Edits to a minibinder against a DsrE family protein

Our target was a DsrE family protein from Bacillales, with this sequence: MTSAQKFVIIIQANQQDVGKAVHGLLYGYELHEEGFEVEILFDGAGTEWPNAFSNAEHPFNGLFKQVMKAGIIKGGCQACSGFFDTADDVREAGVSLVGNEKTGGHIPFAQYIKDGYLPIVL

The minibinder that served as the first incumbent had this sequence: GLSIDFENFTLRDFLALMHEMDAQGGFETERGIKKAAAVIDYYFARRNGEPAPSAEELRAFLAS

The two are predicted to dock like this:
């Protein structure tokens, strides 16, 4: 049975709080495995995670690969990656940059809500 | 805390262990991070049919 509820997980935690970033990935994975539609976005300081997690030496590289393989990591904030100078890093990790002209290049948060996504911000 | 059956390590057991490790501050130390990563890698290796340590080896590492 496919669930009707959709989720968008927005990871804003900085590099000092790996636990929140990892739990964002774990919650996304759990919801995906339960049949929910799930999107994971990296936002703000969280745009540093694609580079950190894609490093083969990072302890959570394996988790990141599994969650990428599940197809639920949908992007990093375009505007925020400009502010944090992470845009190239995000793309090199295989993560798209996402932004909206209405939101000045930020993730389209209100559109997610209008589209029925329940937001989880970490 | 938790009694975990690593021989029949389910998604529920896996996530419960992650929450317990986090509650005990495991994501705030180098050693805790290594233990959390080992559990995650163990779960996915077994799920994927890939080589993984034995349940006994994992339990010993987590206790160290």
């Amino acid at each position: 049975m496919t669930s009707a509820q959709k989720f968008v997980i927005i990871i804003q935690a900085n590099q000092q709080d790996v636990g929140k970033a990892v739990h964002g990935l774990l919650y996304g994975y759990e919801l995906h495995e339960e049949g929910f539609e799930v999107e994971i976005l990296f936002d703000g300081a969280g745009t540093e995670w694609p580079n950190a997690f894609s490093n083969a030496e990072h302890p959570f590289n394996g988790l990141f690969k599994q969650v990428m393989k599940a197809g639920i990591i949908k992007g990093g904030c375009q505007a925020c990656s400009g502010f944090f100078d992470t845009a190239d890093d995000v793309r090199e990790a295989g993560v798209s940059l996402v932004g909206n002209e209405k939101t000045g290049g930020h993730i389209p948060f209100a559109q997610y809500i209008k589209d029925g996504y329940l937001p989880i911000v970490l | 805390g938790l009694s975990i059956d690593f021989e029949n390590f389910t998604l529920r057991d896996f996530l419960a262990l992650m929450h317990e490790m986090d509650a005990q501050g495991g994501f705030e130390t180098e050693r805790g991070i290594k233990k959390a990563a080992a559990v995650i890698d163990y779960y996915f290796a077994r799920r994927n049919g890939e080589p993984a340590p034995s349940a006994e080896e994992l339990r010993a590492f987590l206790a160290s």

Every structure and outcome here reflects a computer's prediction of the interface, and none was measured in a lab.

We began with D22T, in the binder's first helix, where Asp22 lay against the target's His23. The variant was neither a better nor a poorer predicted binder, so the incumbent stayed. Thr22 kept that contact and added a hydrogen bond to His23. Elsewhere, binder Asn48 gained a hydrogen bond to target Gln66, while binder Leu15 lost touch with target Leu26. New hydrogen bonds may have brought little because polar groups must give up water to form them.

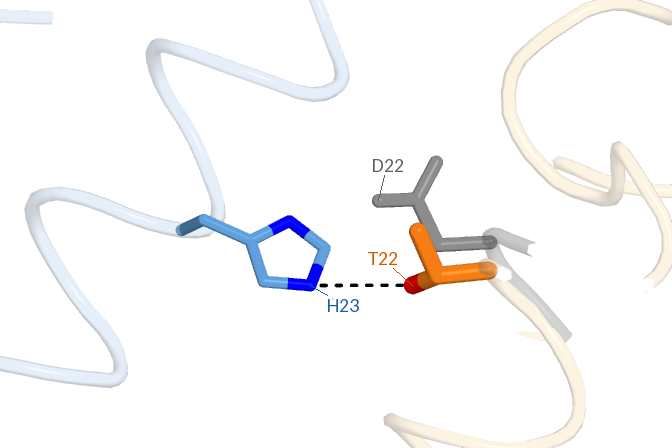
D22T beside target His23, with the old side chain in gray, the new one in orange and the target residue in blue. Each close-up shows one of several predicted models, with close polar atoms joined by dashes; the description keeps to bonds found in a majority of the models.

F44S changed a residue in the binder's second helix, where the ring of Phe44 rested against the target's Tyr29, Leu63 and Gln66. This was a far poorer predicted binder, and it could not be placed on the target with confidence. Serine is small and polar, so it probably could not replace the broad nonpolar surface of the ring.

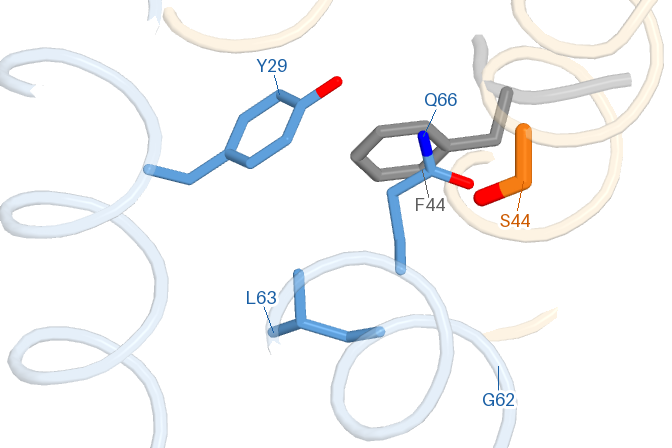
F44S, with target Tyr29, Gly62, Leu63 and Gln66.

I40H/F44I altered the same phenylalanine together with the binder's Ile40, which touched the target's Phe60 and Leu63. Out came a much poorer predicted binder, with no dependable arrangement of the complex. Histidine may have been too polar for that greasy patch, or isoleucine a poor match for the space left by a flat ring. The pair did not let us separate those possibilities.

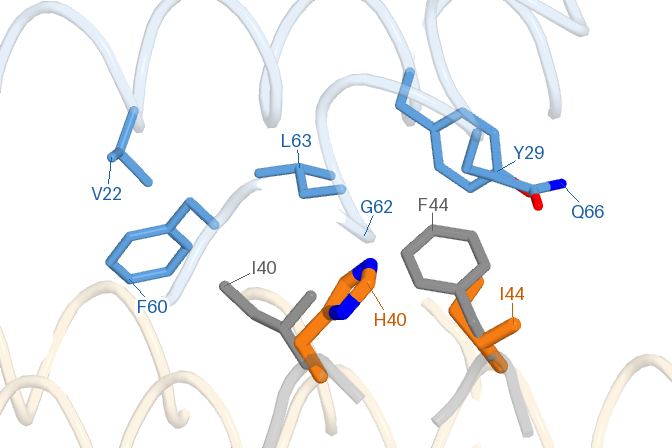
I40H/F44I, with target residues including Tyr29, Phe60, Leu63 and Gln66.

With F27V we moved to the loop between the binder's helices, where Phe27 contacted the target's Gly19, Val22, His23 and Phe60. The variant was a far poorer predicted binder. Val27 only grazed target Val18, Gly19 and Phe60. The binder's Met18, Ile33 and Ala37 also lost contact with target Leu26, Val18 and Phe60, respectively, although its Asp22 gained a hydrogen bond to His23. The large ring seemed to help seat both helices.

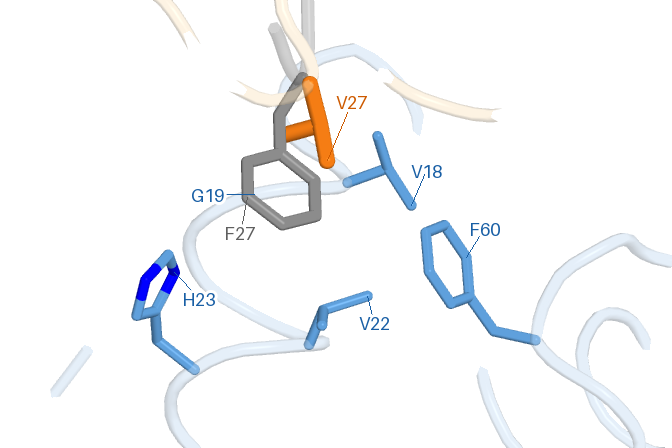
F27V, with target Val18, Gly19, Val22, His23 and Phe60.

A36Y/A37I enlarged neighboring alanines on the second helix. Both touched the target's Phe60, and Ala37 also met its Pro59. Together the edits gave a much poorer predicted binder whose position on the target was uncertain. Alanine lets a helix approach a surface closely, and one or both larger side chains probably had no room.

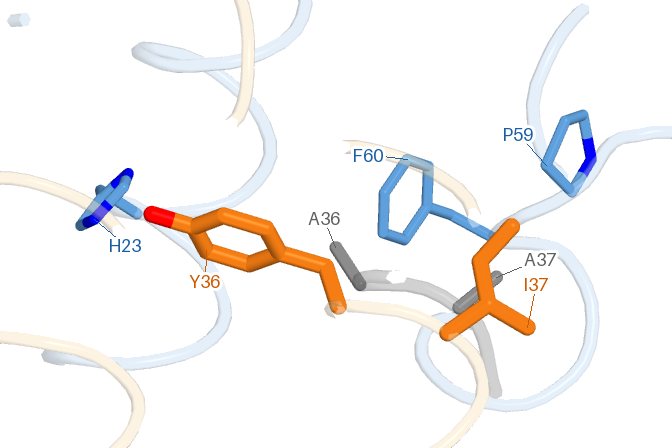
A36Y/A37I, with target His23, Pro59 and Phe60.

I40V took a single carbon from the binder's Ile40, which sat against target Phe60 and Leu63. As a predicted binder, this variant was about level with the incumbent, and it was not kept. Val40 still reached Leu63 but no longer Phe60. A slightly shorter nonpolar side chain apparently sufficed, perhaps because other binder residues still covered Phe60.

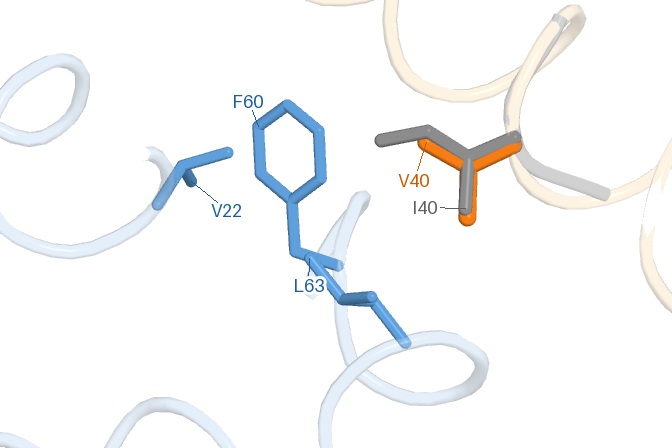
I40V, with target Val22, Phe60 and Leu63.

D22H/I33V edited both helices. The binder's Asp22 had touched target His23, and its Ile33 had touched target Val18, Pro59 and Phe60. We got a comparable predicted binder, and the starting design remained the incumbent. His22 stayed against His23, while Val33 held on to Pro59 and Phe60 but fell short of Val18. That contact looked dispensable, unless the histidine made up for its loss.

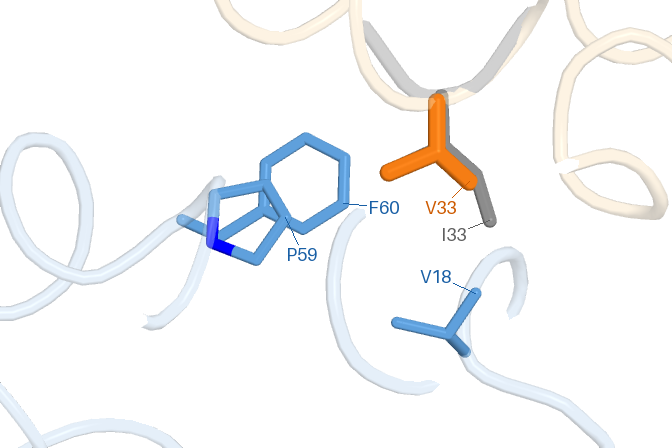
I33V, with target Val18, Pro59 and Phe60.

G1S/A45R changed the binder's first residue and an alanine in its second helix, neither of which had a consistent contact with the target. The result was a poorer predicted binder. The new residues made no lasting contact either, though binder Leu15 came away from target Leu26. The contacts did not explain how these edits had that effect.

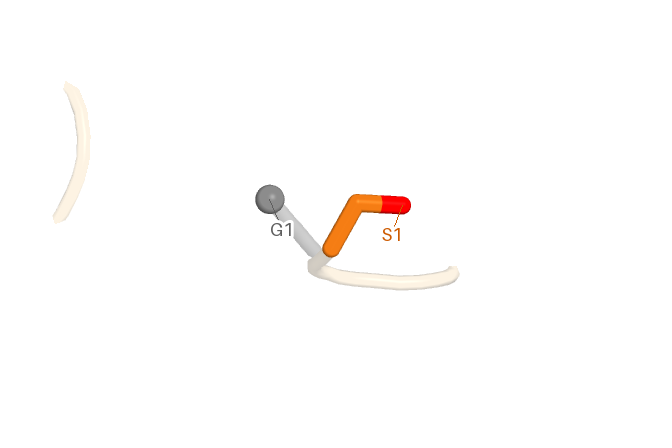
G1S, with no target residue near enough to draw.

G26A/E30P involved the binder's Gly26, in the loop, and its Glu30, early in the second helix. These residues also lacked any regular contact with the target. This variant was a better predicted binder and became the incumbent, carrying both edits forward. Neither Ala26 nor Pro30 engaged the target, so the contacts offered no explanation. Both restrict the backbone more than the residues they replaced, and either might have steadied the loop that held Phe27.

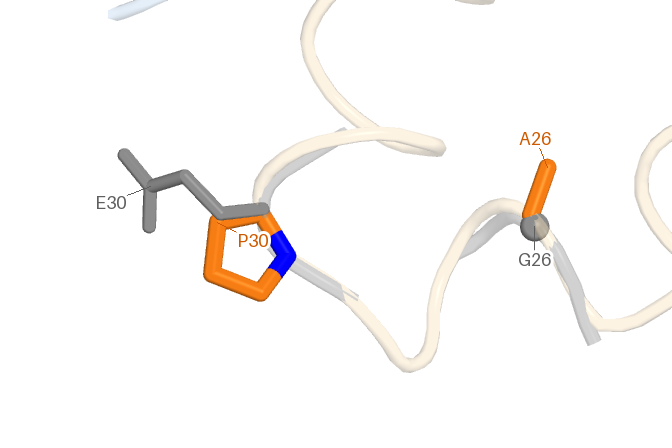
G26A/E30P, with no target residue within drawing range.

On that background came I33Y/N48E. The binder's Ile33 nestled against target Val18, Pro59 and Phe60, while its Asn48 just brushed target Gln66 and Lys69. The pair made a far poorer predicted binder. Glu48 formed a salt bridge with Lys69, but Tyr33 kept only the contact with Val18. Binder Ala37 also lost target Phe60, and binder Tyr43 lost target Tyr29. One plausible reading was that the bulky tyrosine displaced the helix, at a cost the salt bridge could not repay.

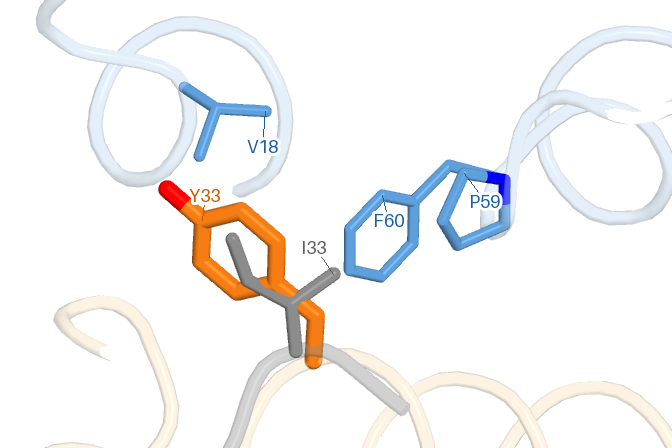
I33Y, with target Val18, Pro59 and Phe60.

F14L replaced a ring on the binder's first helix that leaned on the target's Leu26. It yielded a better predicted binder, which took over as the incumbent. Leu14 itself hardly reached Leu26. However, binder Leu11 now touched target Glu30, binder His19 formed a hydrogen bond to target Tyr27, and binder Phe27 reached target Val18, while binder Tyr43 left target Tyr29. The smaller side chain may have allowed the rest of the interface to settle more snugly.

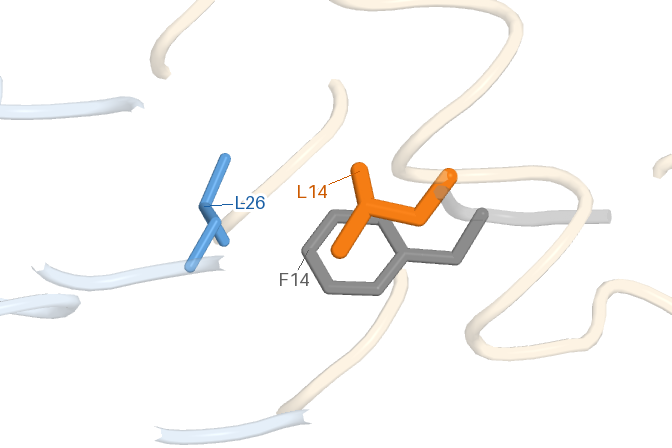
F14L, with target Leu26.

P30E put glutamate back in place of the binder's Pro30, which stood clear of the target. The variant was an essentially equivalent predicted binder, so the incumbent kept its proline. The restored glutamate found no stable partner on the target. This suggested that G26A had mattered more in the earlier pair, although the comparison now included Leu14.

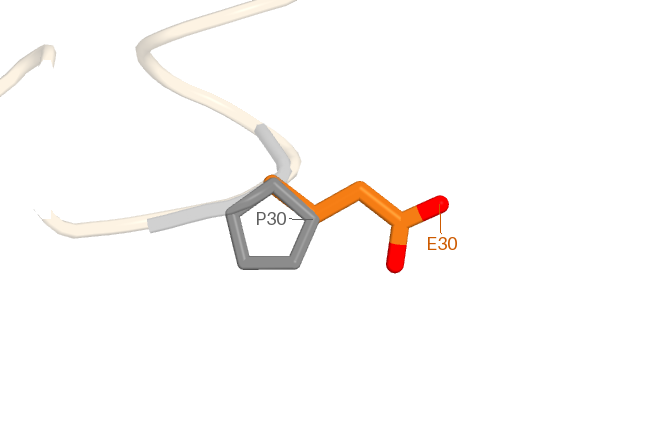
P30E, with no target residue close enough to show.

In L15P/R47M, the binder's Leu15 had lain against target Leu26 and Glu30. Its Arg47 had made a hydrogen bond to target Tyr29 and a salt bridge with target Glu33. A poorer predicted binder resulted. Pro15 only skimmed the target's Tyr27 and Glu30, and Met47 had no persistent contact. Proline tends to disrupt the middle of a helix, and methionine lacks arginine's charge and hydrogen bond donors, so either edit could have been responsible.

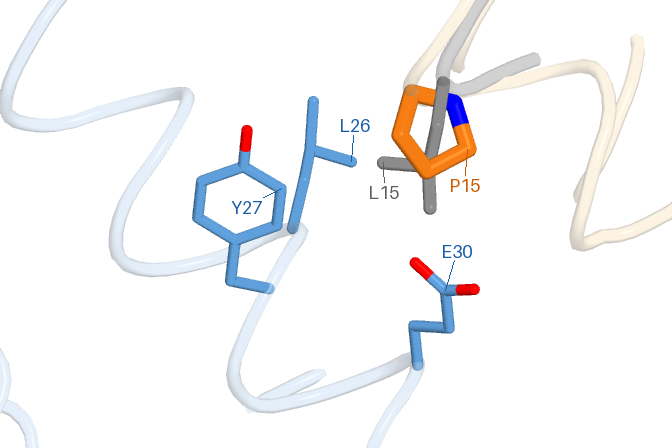
L15P, with target Leu26, Tyr27 and Glu30.

L11K/M18R introduced positive charges on the first helix, where Leu11 touched the target's Tyr29, Glu30 and Glu33, and Met18 touched its Leu26. Compared with the incumbent, this was a much poorer predicted binder. Lys11 traded the old contacts for a salt bridge with target Glu34. Arg18 lay against target His23 and Leu26 and hydrogen bonded to the histidine. Binder Ile40 gained contact with Leu26 as Leu15 lost it. Gone too were the hydrogen bond from His19 to target Tyr27 and the contact of Phe27 with target Val18. The new polar links probably did not compensate for the disturbed packing.

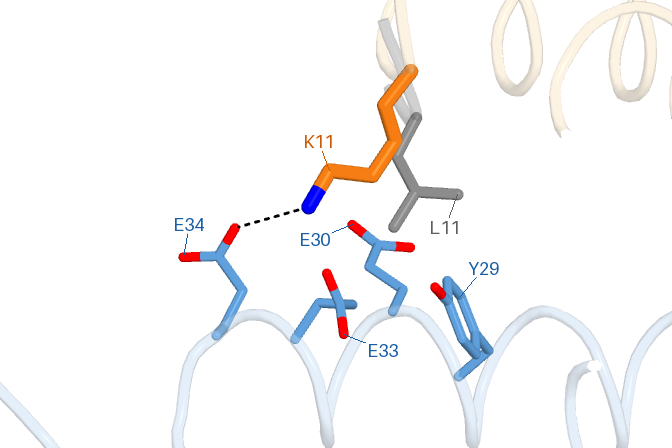
L11K, with target Tyr29, Glu30, Glu33 and Glu34.

F27I/F44Y revisited two binder phenylalanines. In the incumbent, Phe27 met target Val18, Gly19, Val22 and Phe60, and Phe44 met target Tyr29, Leu63 and Gln66. The variant was a far poorer predicted binder, and no reliable complex emerged. Given the result with valine, losing the ring at position 27 was a reasonable suspect, but the added hydroxyl at position 44 was never tested alone.

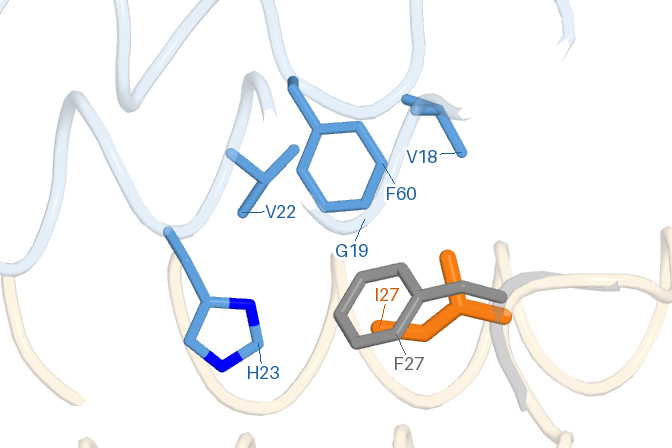
F27I, with target Val18, Gly19, Val22, His23 and Phe60.

M18S/D22T placed small hydroxyl side chains where the binder's Met18 had touched target Leu26 and its Asp22 had touched target His23. This left a roughly equal predicted binder, and neither edit was retained. Ser18 gave up Leu26 and made a hydrogen bond to His23, which Thr22 now scarcely touched. That bond may have offset the lost packing, or methionine may have contributed little in the first place.

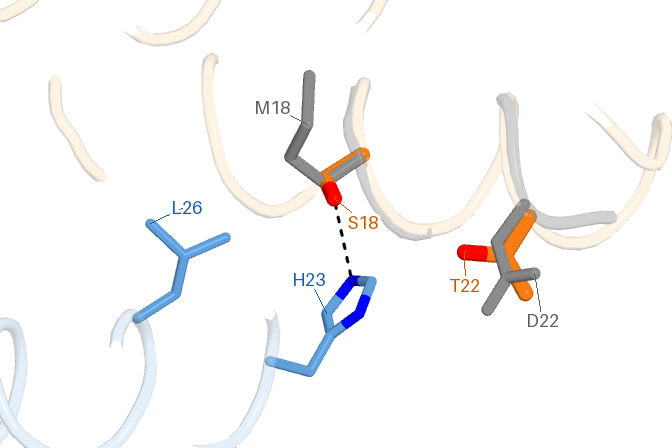
M18S/D22T, with target His23 and Leu26.

L15M/D22L changed the binder's Leu15, which contacted target Leu26 and Glu30, along with Asp22, still beside target His23. The variant was a better predicted binder and became the incumbent with both edits. Met15 preserved the leucine's contacts and extended to target Tyr27, while Leu22 rested against His23. Flexible methionine may have fitted the surface more fully, and leucine may have covered the histidine without burying a charge. Neither edit was tried alone, so neither could take the credit.

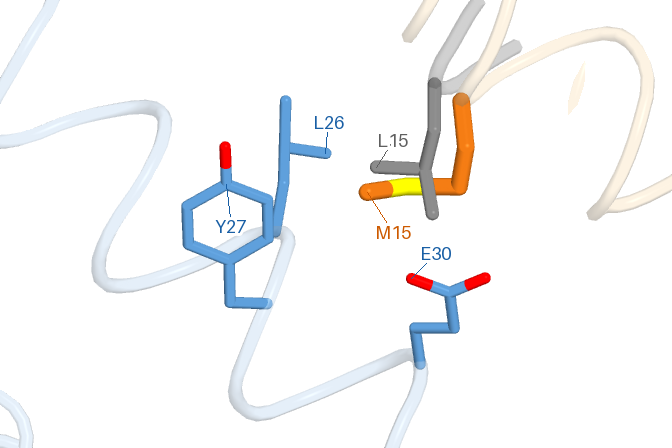
L15M, with target Leu26, Tyr27 and Glu30.

That incumbent was the best design overall and a far better predicted binder than the start. It carried F14L/L15M/D22L/G26A/E30P, giving this sequence: GLSIDFENFTLRDLMALMHEMLAQGAFETPRGIKKAAAVIDYYFARRNGEPAPSAEELRAFLAS

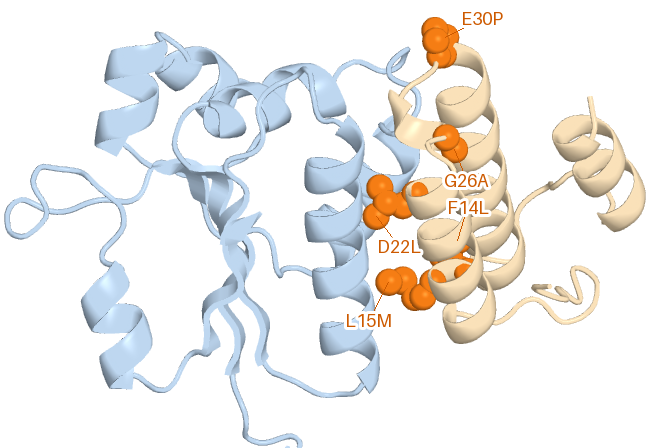
The whole final complex, with the target in pale blue, the binder in pale orange and the side chains that differ from the start as orange spheres.

So what did this target want? The predictions favored a mostly nonpolar binder face built around two phenylalanines. Phe27 lay against the target's Val18, Gly19, Val22, His23 and Phe60, and Phe44 against its Tyr29, Leu63 and Gln66. Every variant that replaced either was a far poorer predicted binder. Around the target's Pro59, Phe60 and Leu63, the predictions favored alanines at binder positions 36 and 37 and medium aliphatic side chains at 33 and 40, where valine appeared tolerable.

On the first helix, the favored design had leucines at 11, 14 and 22 and methionine at 15, facing the target helix that runs through His23, Leu26 and Glu30. Position 18 kept methionine but seemed able to take serine. Polar contacts bordered this packing, with binder His19 meeting target Tyr27, Arg47 meeting target Tyr29 and Glu33, and Asn48 meeting target Gln66. Away from the target, alanine at binder position 26 was favored, with either proline or glutamate at 30.

The predictions argued against variants that crowded the target's Phe60 with bulky side chains, put charges at binder positions 11 and 18 together, or paired a proline at 15 with the loss of Arg47. Above all, they favored preserving the close nonpolar fit over adding a hydrogen bond or salt bridge at its expense.